The target is a type II toxin-antitoxin system RelE/ParE family toxin from Bacteroidota.

Target sequence: MAYKVVITDSAERELKRLPAKMQDRIFEKIENLAEEPKPPGHKKLKNYTLRGIDADDYFRIRVGDYRVIYSIENEQITIFILKIAHRKDVY

Starting nanobody, numbered sequentially rather than by an antibody scheme: QVQLVESGGGLVQPGGSLRLSCAASGFIFRFSSMNWVRQPPGKGLEWVSDINNRGSSTTYADSVEGRFTIIRDNDKKMVYLQMTSLKTEDTAVYYCARGYPFSPFPGSLFGLEYEGQGTQVTVSS

Predicted complex (target, then binder):
Amino acid sequence: MAYKVVITDSAERELKRLPAKMQDRIFEKIENLAEEPKPPGHKKLKNYTLRGIDADDYFRIRVGDYRVIYSIENEQITIFILKIAHRKDVY
Amino acid sequence: QVQLVESGGGLVQPGGSLRLSCAASGFIFRFSSMNWVRQPPGKGLEWVSDINNRGSSTTYADSVEGRFTIIRDNDKKMVYLQMTSLKTEDTAVYYCARGYPFSPFPGSLFGLEYEGQGTQVTVSS
Repeated sequence: MAYKVVITDSAERELKRLPAKMQDRIFEKIENLAEEPKPPGHKKLKNYTLRGIDADDYFRIRVGDYRVIYSIENEQITIFILKIAHRKDVY
Repeated sequence: QVQLVESGGGLVQPGGSLRLSCAASGFIFRFSSMNWVRQPPGKGLEWVSDINNRGSSTTYADSVEGRFTIIRDNDKKMVYLQMTSLKTEDTAVYYCARGYPFSPFPGSLFGLEYEGQGTQVTVSS
């Protein structure tokens, strides 16, 4: 069963600032989340919050030096891409 | 800012053809599914068609399947709706809408953004 993938406005703005090659790499990993929401290399984040976001759990995947923060909403069969940032900016 | 500008509507007789266009800007077009929705006179919105971000998969409402074709051009950031065999019940304001990059629920208005003024299609004798 494939999940719907939603990229939030803020995550899309972050993605737009990156070089096109990195945009494509990140997007490919995001597409793969639709088929496999917890892929090898994912991590469930502890004590992580984002301003204005009310999710039960936050997950992270890595793409080079970037991190993609997302939530999985099983009742809606939806993955929300919440933040895309360089590893230095995630914390 | 997301901008979607629809054009190509007009007055046509039953059985005729029209091609609608949608110019998109303000988002990463090649990562979005694109949709056409329509609003018949005095009625709510109804979904018409979608095309995935790569243009490799299309779906249609039962009422238009076989008569309408959705097309996208990712280089020009354009979406088209080629309409043939038009019927009076196709009369509506047509809107272009961006959707999510991947959705398991085609045919839904959920999460669609329709920011433009739309383009009027009138099918009348």

All structures and effects on binding described here were predicted by a model, and none was measured in a laboratory.

## Candidate 1: position 31

With leucine in place of the binder's Phe31, this candidate ranked worse than the starting design, which remained the template. The ring had rested against the target's helical residues Leu15, Gln23 and Phe27, whereas the leucine variant could not be placed reliably. A smaller aliphatic side chain probably filled this patch less well.

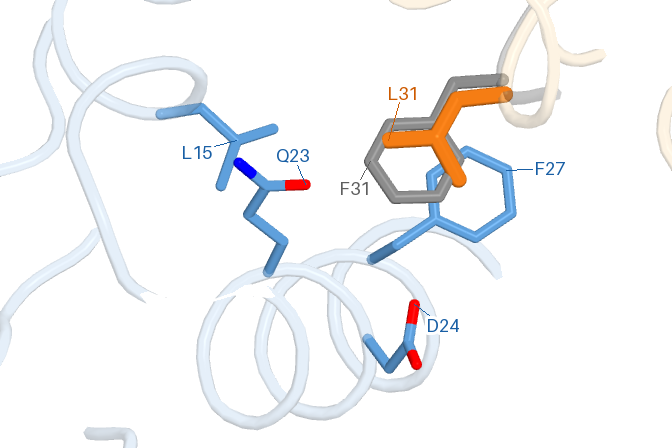
Leucine (orange) in place of binder Phe31 (gray), with target Leu15, Gln23, Asp24 and Phe27 in blue. The close-ups each come from a single predicted structure, whose polar contacts are dashed; the description keeps to bonds found in a majority of the models.

## Candidate 2: position 28

Aspartate in place of the binder's Ile28 came out far behind in the prediction. Isoleucine had lain against target Glu12, Leu15 and Lys16, with its backbone hydrogen-bonded to Glu12. No dependable binding mode emerged after the swap, plausibly because it removed nonpolar surface and brought a negative charge near that glutamate.

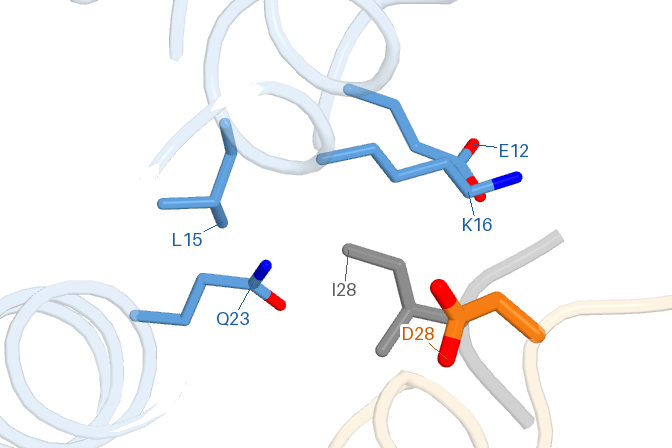
Aspartate in place of binder Ile28, with target Glu12, Leu15, Lys16 and Gln23.

## Candidate 3: position 98

Tyrosine in place of the binder's Arg98 gave a poorer predicted binder. Arginine had formed a salt bridge with target Glu12, which a neutral ring cannot reproduce. That loss may explain why the candidate's placement became uncertain.

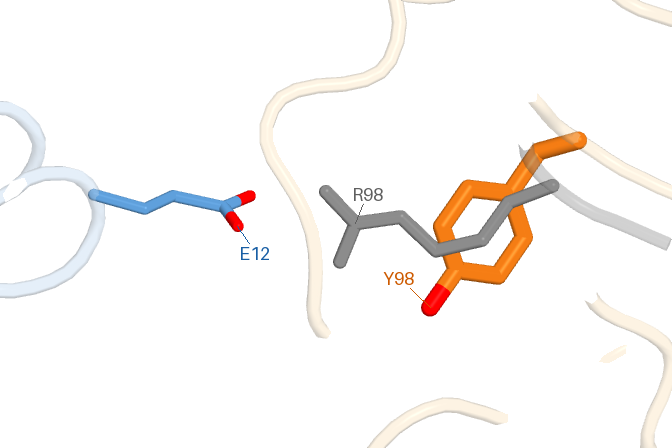
Tyrosine in place of binder Arg98, with target Glu12.

## Candidate 4: position 30

Leucine in place of the binder's Arg30 was expected to hurt binding. The arginine had hydrogen-bonded to target Gln23 and formed a salt bridge with Asp24. Leucine's side chain can do neither, and the model found no convincing arrangement for the complex.

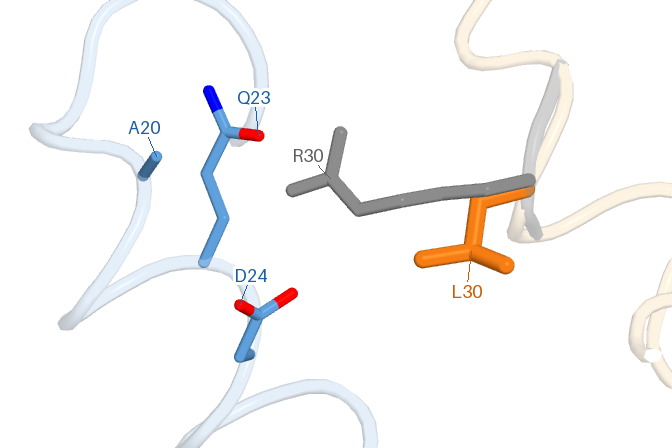
Leucine in place of binder Arg30, overlaid on the template's pose, with target Ala20, Gln23 and Asp24.

## Candidate 5: position 102

Valine in place of the binder's Phe102 ranked better, and this candidate became the template. Phenylalanine had contacted target Ala2 and Ala34 and made a backbone-to-backbone hydrogen bond with Val5. Valine kept that bond and sat against target Val5, Glu31 and Ala34, while binder Phe110 lost its close contact with target Lys4. Valine favors an extended backbone, which may have suited pairing with the target's strand.

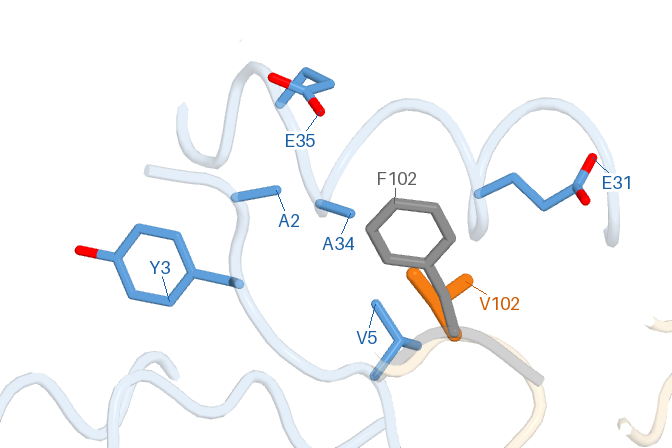
Valine in place of binder Phe102, with target residues including Ala2, Val5, Glu31 and Ala34.

## Candidate 6: position 101

Tyrosine in place of the binder's Pro101 came out behind the new template. Like proline, it contacted target Ile7 and Phe27, and it added a hydrogen bond to Glu12, so the contacts did not explain the decline. Proline's rigidity may have helped shape the loop.

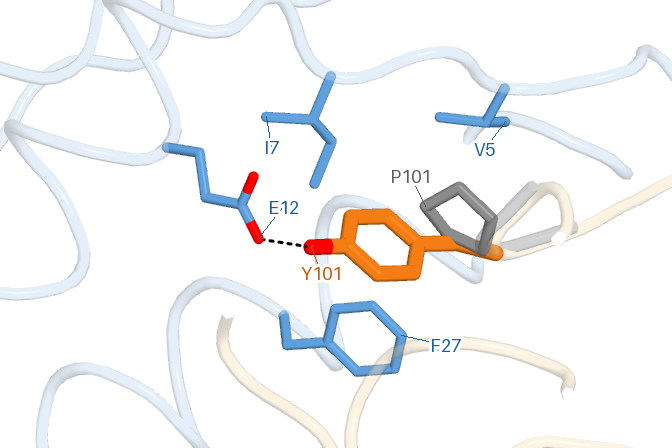
Tyrosine in place of binder Pro101, with target Val5, Ile7, Glu12 and Phe27.

## Candidate 7: position 28

Threonine in place of the binder's Ile28 ranked far worse. Isoleucine's fit against target Glu12, Leu15 and Lys16 gave way to an uncertain pose. Threonine is also branched and uncharged, but smaller and more polar. Taken with the aspartate result, this suggested a need for hydrophobic bulk here.

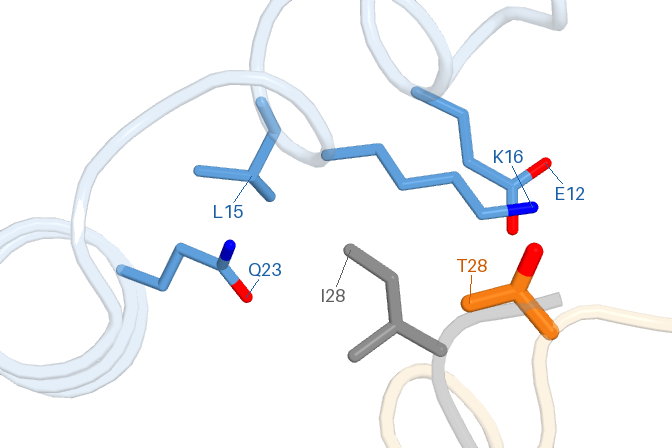
Threonine in place of binder Ile28, with target Glu12, Leu15, Lys16 and Gln23.

## Candidate 8: position 54

The candidate with isoleucine in place of the binder's Arg54 was a poorer predicted binder. Arginine had made a salt bridge with target Glu31, while isoleucine kept no consistent contact with the target. It presumably lacked the reach and charge to engage that acid.

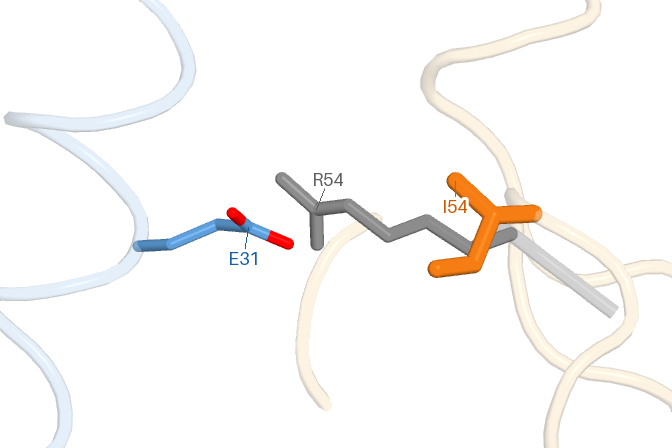
Isoleucine in place of binder Arg54, with target Glu31.

## Candidate 9: position 31

Tyrosine in place of the binder's Phe31 fell far behind in the prediction. Phenylalanine had nestled among target Leu15, Gln23 and Phe27, but the model could not settle the tyrosine variant on the target. The added hydroxyl may have been too bulky for the site or costly to bury.

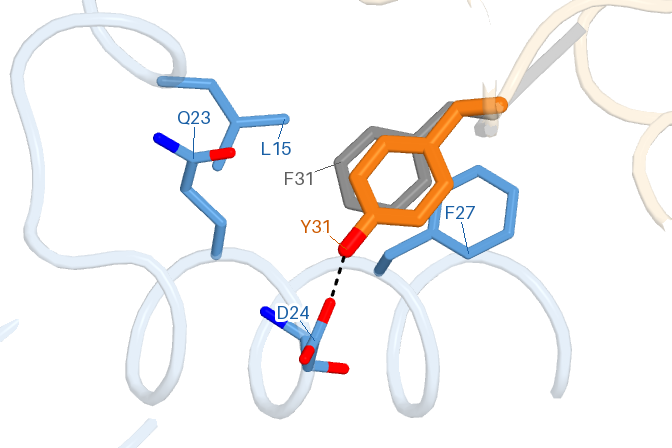
Tyrosine in place of binder Phe31, with target Leu15, Gln23, Asp24 and Phe27.

## Candidate 10: position 98

Lysine in place of the binder's Arg98 ranked about level with the template and was not carried forward. The salt bridge to target Glu12 dwindled to a glancing contact. Since tyrosine had ranked worse here, positive charge near Glu12 may have mattered more than exact bridge geometry.

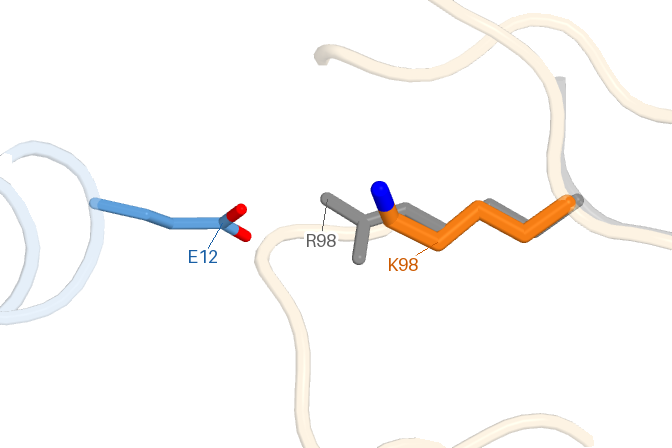
Lysine in place of binder Arg98, with target Glu12.

## Candidate 11: position 30

Phenylalanine in place of the binder's Arg30 was expected to hurt binding greatly. Arginine had engaged target Gln23 and Asp24, and without it no trustworthy pose was found. As with leucine, a nonpolar side chain seemed ill suited to these polar partners.

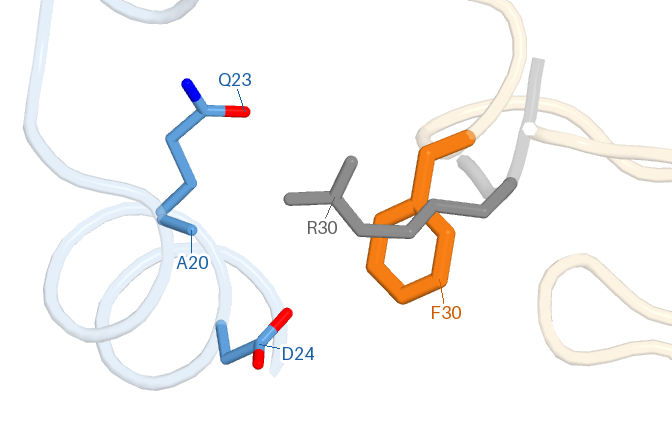
Phenylalanine in place of binder Arg30, with target Ala20, Gln23 and Asp24.

## Candidate 12: position 30

Asparagine in place of the binder's Arg30 made a far poorer predicted binder. Arginine's bonds to target Gln23 and Asp24 gave way to a doubtful placement. Asparagine can form hydrogen bonds but is short and neutral, so polarity alone was apparently insufficient.

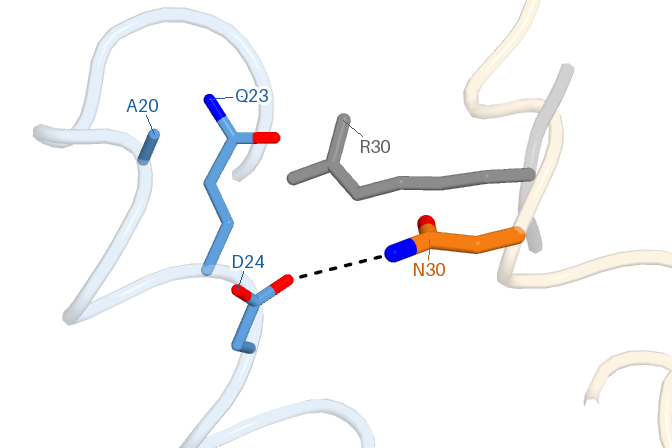
Asparagine in place of binder Arg30, with target Ala20, Gln23 and Asp24.

## Candidate 13: position 110

Tryptophan in place of the binder's Phe110 left the ranking essentially unchanged, and the template was kept. Phenylalanine had only grazed target Lys4, and tryptophan found no lasting partner. The position appeared peripheral, with little to gain from a larger ring.

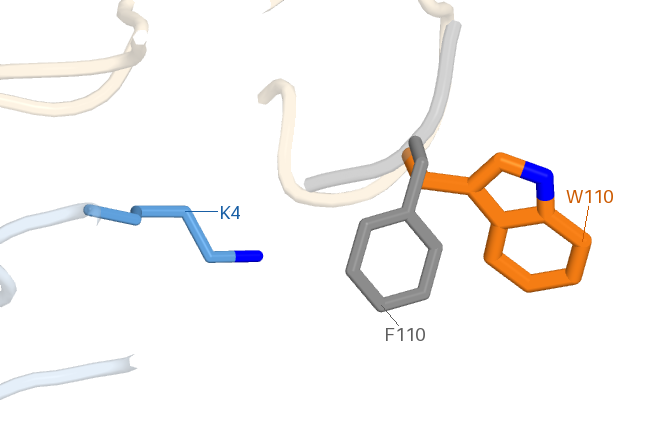
Tryptophan in place of binder Phe110, with target Lys4.

## Candidate 14: position 100

Arginine in place of the binder's Tyr100 came out ahead in the prediction and joined Val102 in the template. Tyrosine had leaned on target Lys4 and Val6. Arginine instead hydrogen-bonded to the backbone of target Ile7 and formed a salt bridge with Asp9, its length and charge probably suiting this junction of strand and helix.

Neighboring contacts shifted too. Binder Val102 took over target Ile7 and Phe27 from binder Pro101 and left target Glu31, while binder Phe105 gained contact with target Lys4. This rearrangement may also have contributed.

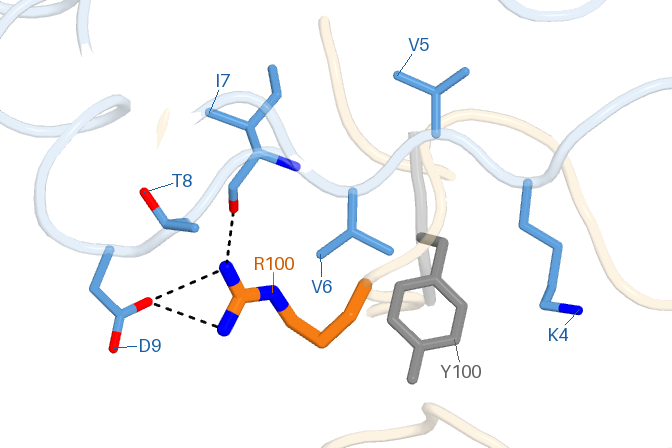
Arginine in place of binder Tyr100, with target Lys4 through Asp9.

## Candidate 15: position 32

Tyrosine in place of the binder's Ser32 ranked far worse than the updated template. Serine had made no persistent contact, whereas tyrosine lay against target Glu12 and hydrogen-bonded to it. The backbone of binder Gly26 also gained a hydrogen bond to target Lys16, and binder Pro101 met target Val5.

However, binder Ile28 lost its packing against target Glu12, and binder Arg100 traded its bonds to target Ile7 and Asp9 for contact with Lys4. The large ring seemed to displace more valuable interactions than it added.

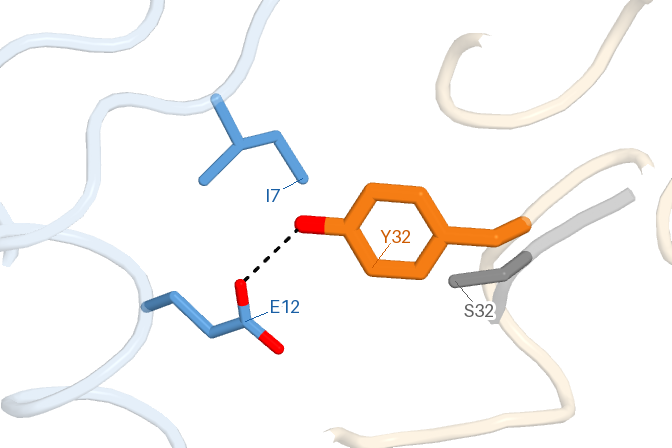
Tyrosine in place of binder Ser32, with target Ile7 and Glu12.

## Candidate 16: position 31

With valine in place of the binder's Phe31, the candidate came out far behind. Phenylalanine had contacted target Leu15, Gln23, Asp24 and Phe27. The nanobody now adopted a different pose, with valine against target Phe27 and Ile30, suggesting that the full ring had helped set its orientation.

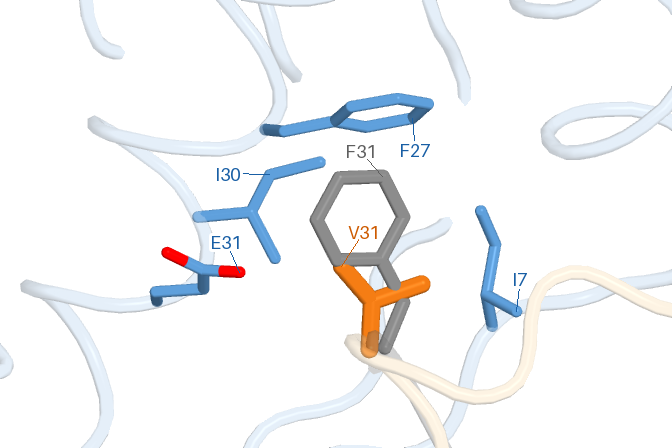
Valine in place of binder Phe31, with the template overlaid on the new pose beside target Ile7, Phe27, Ile30 and Glu31.

## Candidate 17: position 102

Arginine in place of the binder's Val102 was expected to hurt binding severely. Valine had paired with the backbone of target Val5 and tucked against Val5, Ile7 and Phe27. The arginine variant could not be positioned with confidence, probably because a long, charged side chain fitted poorly among these nonpolar residues.

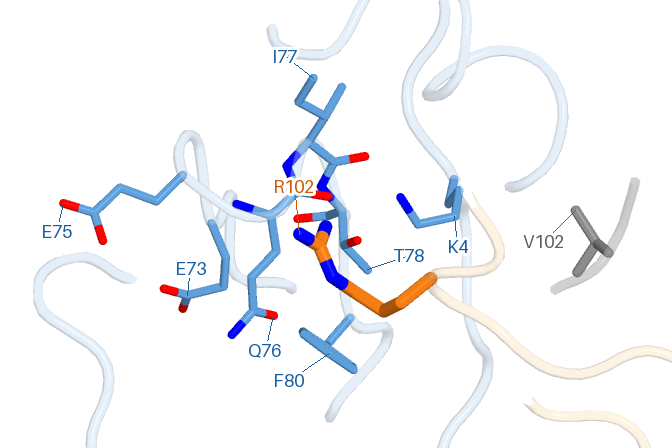
Arginine in place of binder Val102, overlaid on the template's pose, with target residues including Lys4, Glu73, Glu75 and Phe80.

## Candidate 18: position 27

Asparagine in place of the binder's own Phe27 yielded a far poorer predicted binder. The ring had only brushed target Glu12 and Lys16, yet the pose became unreliable without it. Such slight contacts did not explain the size of the effect. The ring may have supported the binder loop carrying Ile28, Arg30 and Phe31.

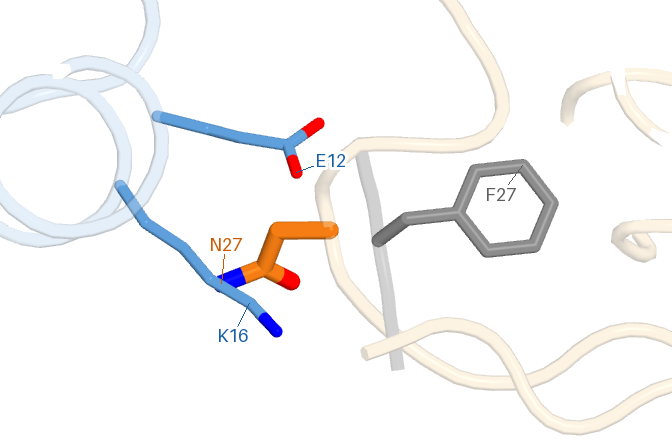
Asparagine in place of binder Phe27, overlaid on the template's pose, with target Glu12 and Lys16.

## The resulting design

Candidate 14 was the best overall, with arginine in place of Tyr100 and valine in place of Phe102. It ranked far better than the starting nanobody, and its interface was predicted with moderate confidence.

Final sequence: QVQLVESGGGLVQPGGSLRLSCAASGFIFRFSSMNWVRQPPGKGLEWVSDINNRGSSTTYADSVEGRFTIIRDNDKKMVYLQMTSLKTEDTAVYYCARGRPVSPFPGSLFGLEYEGQGTQVTVSS

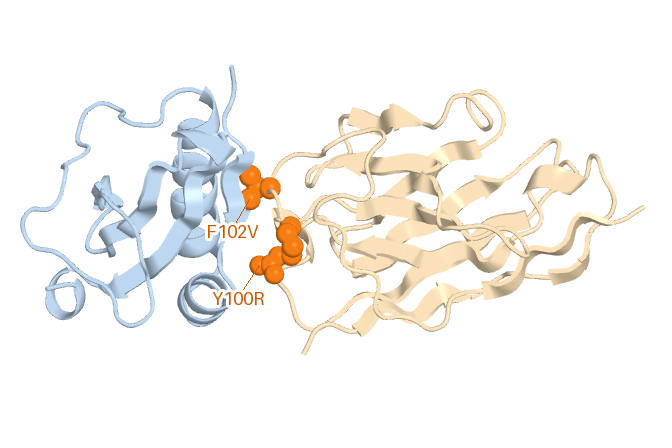
The whole final complex, with the target pale blue, the binder pale orange and side chains that differ from the start as orange spheres.

## What the predictions favored

Against the target's helices, the predictions favored closely fitted hydrophobic side chains: binder Ile28 at target Leu15 and Lys16, and binder Phe31 between target Leu15 and Phe27. Smaller or more polar replacements ranked lower, even tyrosine at position 31.

Around that core, they favored positive charges facing the target's acids. Binder Arg30, Arg54, Arg98 and Arg100 paired with target Asp24, Glu31, Glu12 and Asp9, respectively. Lysine was tolerated at 98, but every neutral residue compared at these positions ranked below arginine.

Along the target's strand, they favored compact, nonpolar valine at binder position 102, hydrogen-bonded through its backbone to target Val5, with proline retained at 101. Elsewhere in the binder, they argued against replacing Phe27 with a small polar residue or crowding position 32 with a large ring, and showed no gain from enlarging Phe110. An extra hydrogen bond was not enough to recommend a swap: tyrosine at either 32 or 101 added one to target Glu12 and still came out behind.